Scientist: The target is a thioredoxin family protein from Thermoproteota, with this sequence: MARAIKLVLVTAKHLPQHRYFEKLAKELSSKLGVDLEIREEDYEFLSNYGQKDEFGMAWAPQLFVVLEDGSVKIVLSQLPIDATTLKIDLEKAKAEALENLKKLGVSIAE

The starting design is an 88-residue minibinder: MLTPAEQRQKMMLVHNKLHTLQAELQMAAADEEKNDAPMDAVRALAKQYEDDPELKPMIEKFLPEMEEAAEKFAEARKRIEARERGGR

Where does it sit?

Colleague: On a site made mostly of loops. The binder's first helix runs past target Tyr43, Met57, Trp59 and Pro16, while its third helix reaches target Glu54, Phe55 and Leu86. All structures and binding effects here are computed from modelled interfaces, not measured.

Scientist: Call the best binder so far the template. Does the Leu13Tyr, Ala76Pro mutant weaken or strengthen association with the target?

Colleague: It is predicted to weaken it greatly. Tyr13 loses leucine's contact with target Tyr43, and Pro76 only grazes target Leu86, where alanine packs. Proline may also disrupt the third helix.

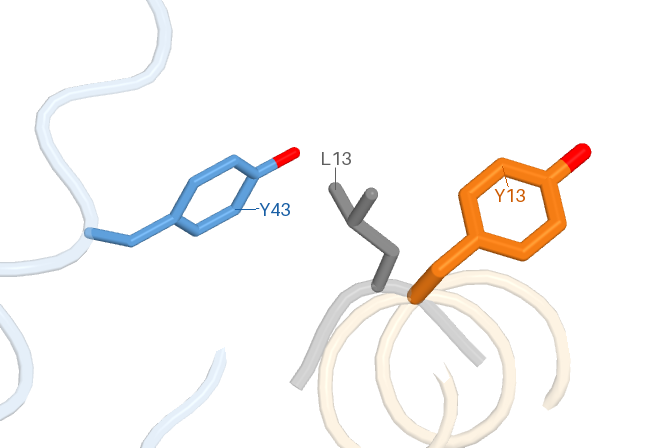
Leu13Tyr beside target Tyr43, with the old side chain gray, the new one orange and target residues blue. Each close-up shows one of several predicted models, with close polar atoms joined by dashes; only those that persist from model to model count as bonds in the text.

Scientist: Does Ala30Leu with Lys61Tyr bind more tightly than the template?

Colleague: No, less tightly in the prediction. Leu30, in a binder loop, adds contact with target Leu86. Tyr61 still packs against target Glu54 and Phe55, but a hydrogen bond replaces the Glu54 salt bridge, a loss that may outweigh the added packing.

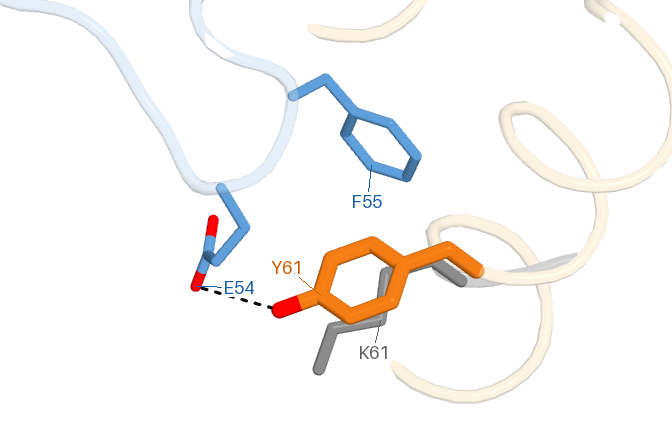
Lys61Tyr beside target Glu54 and Phe55.

Scientist: Would Arg8Glu, Met27Val and Lys61His be a gain or a loss?

Colleague: A predicted loss. In the first helix, Val27 keeps target Pro16 but loses Gln17, Tyr20 and Ile88. His61 gives up the salt bridge to target Glu54. Salt bridges appear elsewhere, but hydrogen bonds to the target backbone disappear.

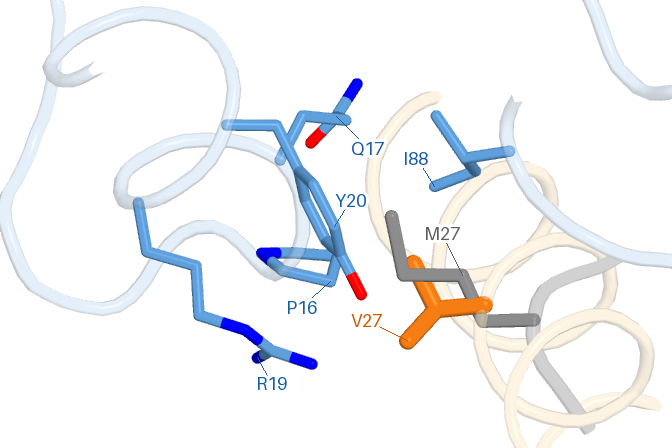
Met27Val beside target Pro16, Gln17, Tyr20 and Ile88.

Scientist: What would you expect Ala76Gly and Ile80Lys to do to binding?

Colleague: Probably weaken it. Both third-helix positions let go of target Leu86. Glycine has no side chain to pack, and charged lysine seems a poor partner for leucine.

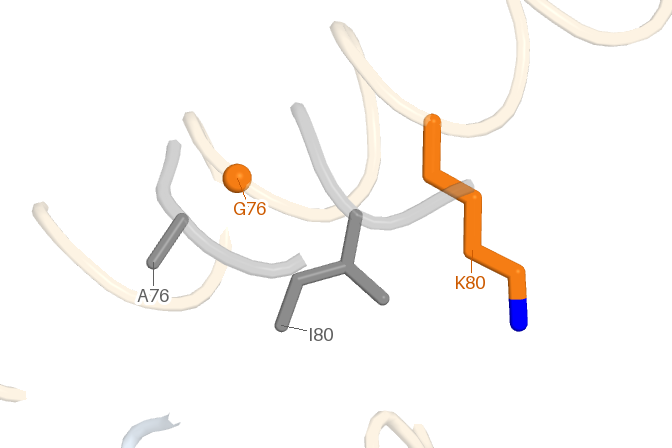
Ile80Lys and Ala76Gly, with the old binder laid onto the new pose.

Scientist: Do Leu13Asn, Met58Leu and Phe62Met weaken or strengthen the association?

Colleague: They weaken it in the model. Leu58 retains packing against target Phe55, but Met62 loses a faint contact there and Asn13 leaves target Tyr43. Binder Asn16 also loses its hydrogen bond to target Ala60, suggesting that the first helix shifts.

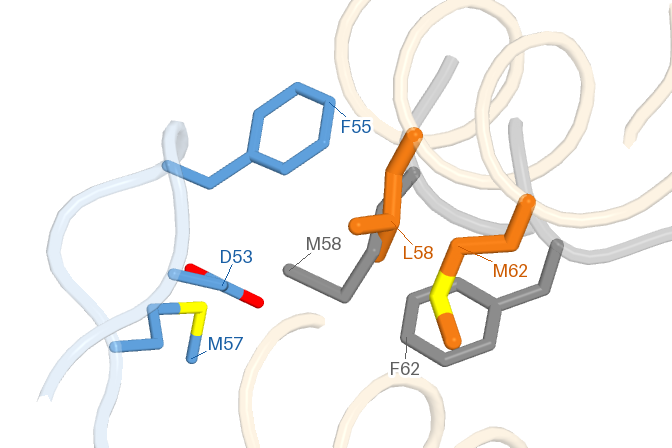
Met58Leu and Phe62Met beside target Asp53, Phe55 and Met57.

Scientist: Does the Ala29Ser, Phe62Asp, Arg77His mutant bind more tightly?

Colleague: No, it is predicted to bind far less tightly. In the template, Ala29 and Arg77 lie by target Leu86, and Phe62 by target Asp53 and Phe55. The mutant cannot be placed reliably, so its contacts offer no explanation, though aspartate might repel Asp53.

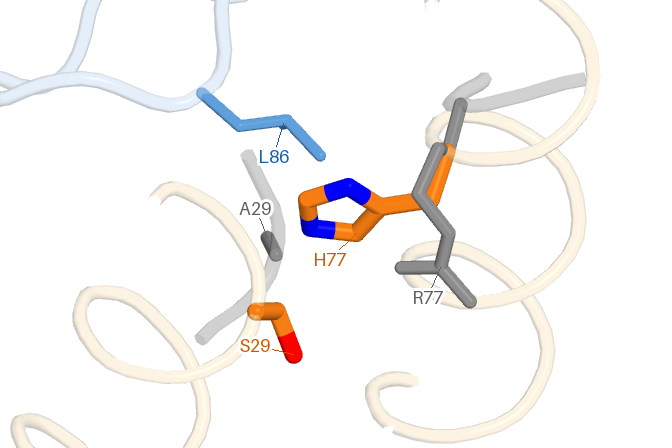
Ala29Ser and Arg77His beside target Leu86.

Scientist: Would Ala30Val with Pro57Ala be a gain or a loss?

Colleague: Neither, as computed, so the template stays. Val30 trades target Lys87 for Ile81 and Ile88, while binder position 57 still only brushes target Phe55. Lost hydrogen bonds to the target backbone may offset the new hydrophobic packing.

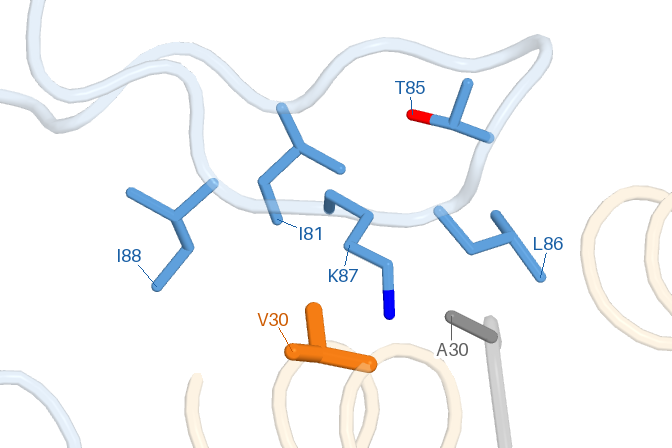
Ala30Val beside target Ile81, Lys87 and Ile88.

Scientist: What should Asn16Arg and Ala23Gln do to binding, if anything?

Colleague: Probably strengthen it, and this mutant becomes the template. In the first helix, Arg16 stays against target Tyr43 but drops the hydrogen bond to the target's Ala60 backbone. Gln23 reaches further than alanine, adding target Pro16 and hydrogen bonding to the backbones of target Gln17 and Ala60. Its amide plausibly suits these polar groups, though neither mutation is tested alone.

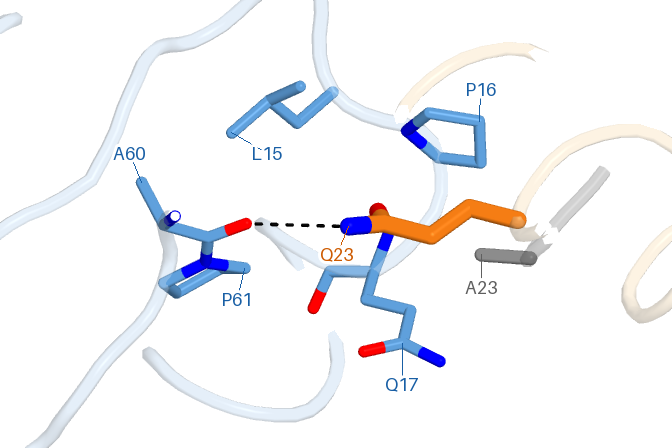
Ala23Gln beside target Pro16, Gln17 and Ala60.

Scientist: Do Met11Leu, Arg16His and Gln23Leu weaken or strengthen the association?

Colleague: They are predicted to weaken it sharply. Leu11 and His16 keep their respective target partners, Met57 and Tyr43. Leu23 still packs against target Pro16 and Gln17, but its side chain cannot make glutamine's hydrogen bonds, a likely part of the cost.

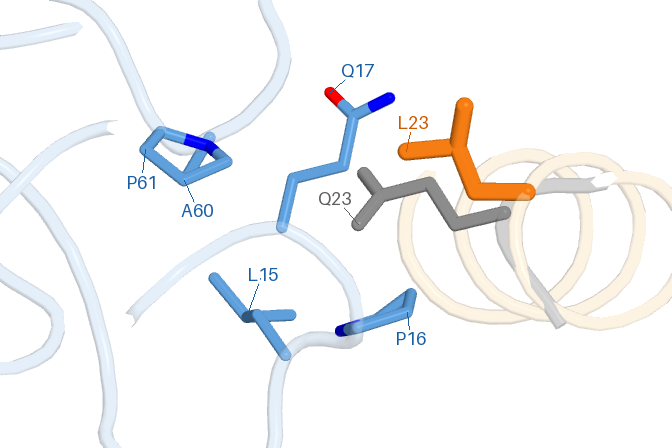
Gln23Leu beside target Pro16, Gln17 and Ala60.

Scientist: Does the Met27Val, Pro38Val, Glu71Ala mutant bind more tightly than the template?

Colleague: Yes, more tightly by prediction, and all three mutations carry forward. Here Val27 keeps methionine's contacts with target Pro16, Tyr20 and Ile88. Binder positions 38 and 71, in the second and third helices, make no lasting target contact before or after, but removing proline might steady a helix. Elsewhere, binder Thr20, Ala29 and Phe73 gain packing against target Pro16, Leu86 and Ile81, respectively. Met27Val also appears in an earlier losing mutant, so its context seems to matter.

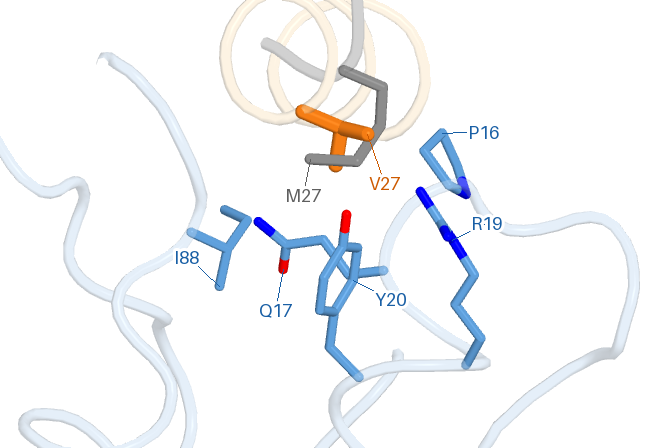
Met27Val beside target Pro16, Tyr20 and Ile88.

Scientist: Would Ala30Ser, Arg77Lys and Arg83Asn be a gain or a loss?

Colleague: A loss, in the model. Ser30 stays marginal, like alanine. In the third helix, Lys77 loosens from target Leu86, and Asn83 loses the hydrogen bond to the target's Thr84 backbone. Arginine's reach may help along this target loop.

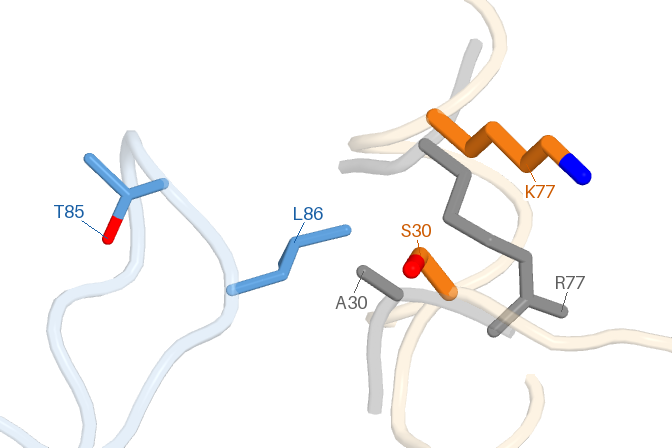
Ala30Ser and Arg77Lys beside target Thr85 and Leu86.

Scientist: What do you expect from His15Tyr with Gln26Val?

Colleague: Probably weaker binding. Tyr15 preserves histidine's contacts with target Asp53 and Met57 and adds a hydrogen bond to the latter's backbone. Further along the first helix, the shorter, nonpolar Val26 loses a hydrogen bond to target Gln17 and most contact with target Ile81, which may cost more.

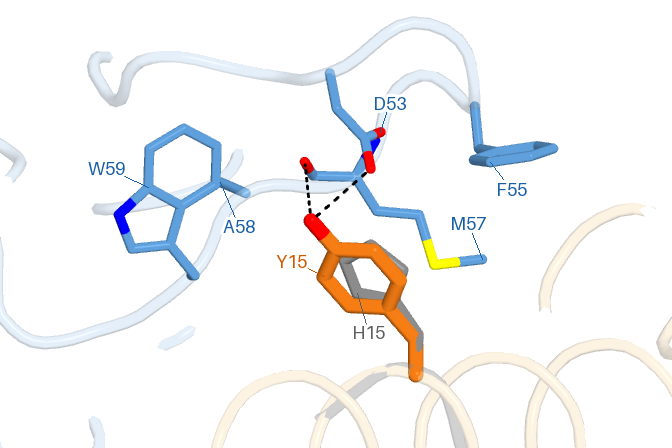
His15Tyr beside target Asp53 and Met57.

Scientist: Do Met12Tyr, Gln23Phe and Gln26His weaken or strengthen the association?

Colleague: The prediction is that they weaken it. Tyr12 still rests on target Met57. Phe23 exchanges target Pro16 for Trp59 and loses the hydrogen bond to target Ala60, while His26 keeps target Ile81 but loses the bond to Gln17. Rings apparently do not substitute for these amides.

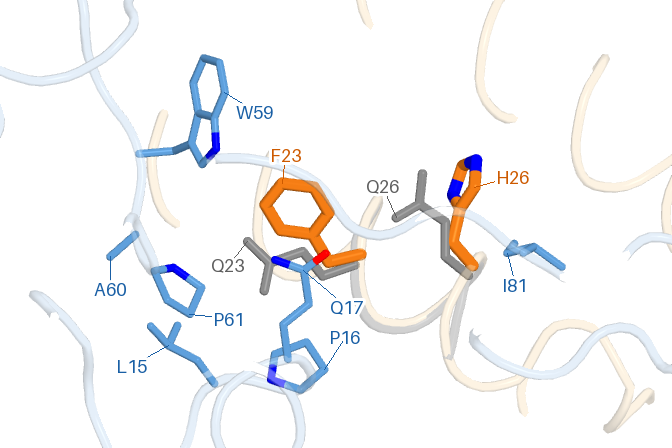
Gln23Phe and Gln26His beside target Gln17, Trp59, Ala60 and Ile81.

Scientist: Does the Ala29Ser, Ala30Val, Lys61Met mutant bind more tightly?

Colleague: No, less tightly, as modelled. Ser29 swaps packing against target Leu86 for a hydrogen bond to its backbone, and Val30 finds no stable partner. Neutral Met61 packs against target Asp53, Glu54 and Phe55 without the salt bridge. Binder Val27 and Phe73 also lose packing, so the cause may be shared.

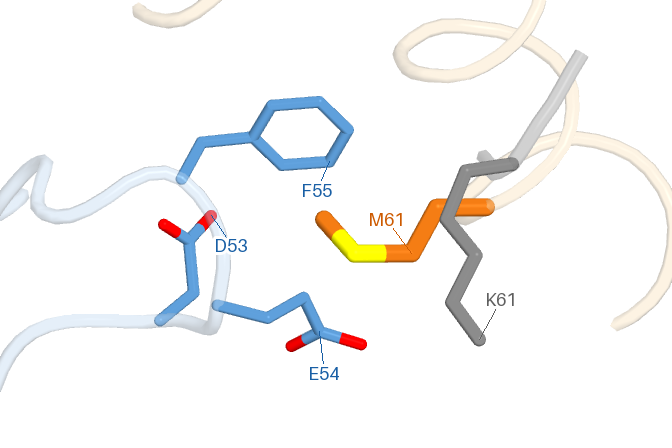
Lys61Met beside target Asp53, Glu54 and Phe55.

Scientist: Would Arg16Ile with Met58Phe be a gain or a loss?

Colleague: An expected loss. Ile16 still meets target Tyr43, while Phe58 keeps target Phe55 but loses Met57. Flexible methionine may span those residues better than a rigid ring.

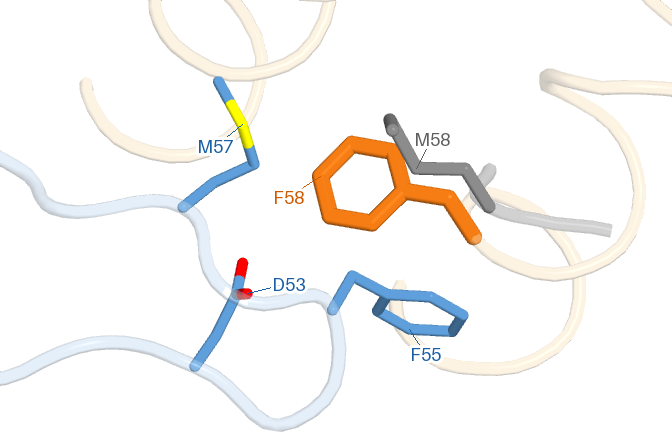
Met58Phe beside target Phe55 and Met57.

Scientist: What would Gln7Arg, His19Lys and Gln48Tyr do to binding?

Colleague: Probably next to nothing, so the template stays. Lys19 lies against target Trp59 as histidine does, perhaps using its hydrocarbon stem. Binder positions 7 and 48 have no persistent target contact either way.

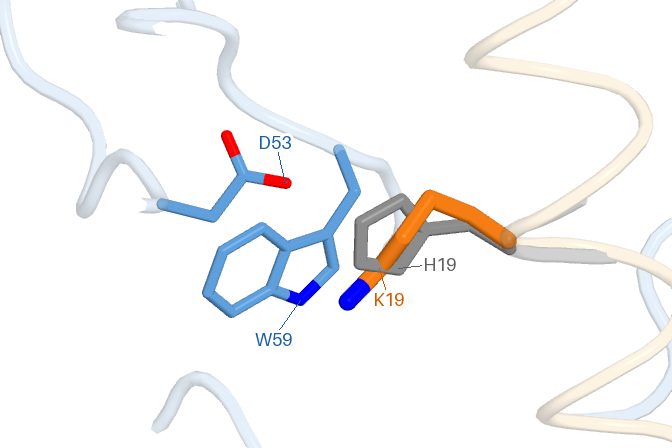
His19Lys beside target Asp53 and Trp59.

Scientist: Which design is best overall?

Colleague: The one carrying Asn16Arg, Ala23Gln, Met27Val, Pro38Val and Glu71Ala: MLTPAEQRQKMMLVHRKLHTLQQELQVAAADEEKNDAVMDAVRALAKQYEDDPELKPMIEKFLPEMEEAAAKFAEARKRIEARERGGR

It is predicted to bind far better than the starting design, with a confidently modelled interface.

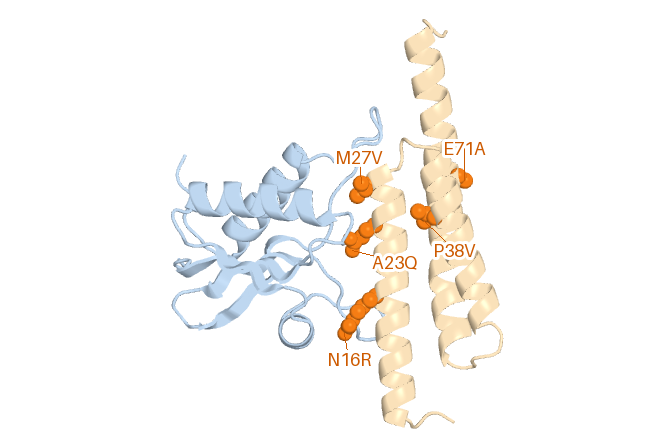
The final complex, with the target pale blue, the binder pale orange and side chains that differ from the start as orange spheres.

Scientist: So what does this target want from a binder?

Colleague: The predictions favor a first helix that combines hydrogen bonding with packing. Glutamines at 23 and 26 bond to the target's Ala60 backbone and Gln17, and binder His15 bonds to target Asp53. Binder Arg16 covers target Tyr43, histidine or lysine at 19 meets target Trp59, and a hydrophobic residue at 27 fits against target Pro16, Tyr20 and Ile88.

In the third helix, they favor flexible Met58 across target Phe55 and Met57, and positive Lys61 opposite target Glu54. Binder Phe73, Ala76, Arg77 and Ile80 surround target Leu86, with binder Arg83 reaching the target's Thr84 backbone.

They disfavor replacing those glutamines with nonpolar or aromatic residues, giving up the salt bridge, or putting proline or glycine at binder position 76. Because the mutations come in groups, each of these preferences remains an inference.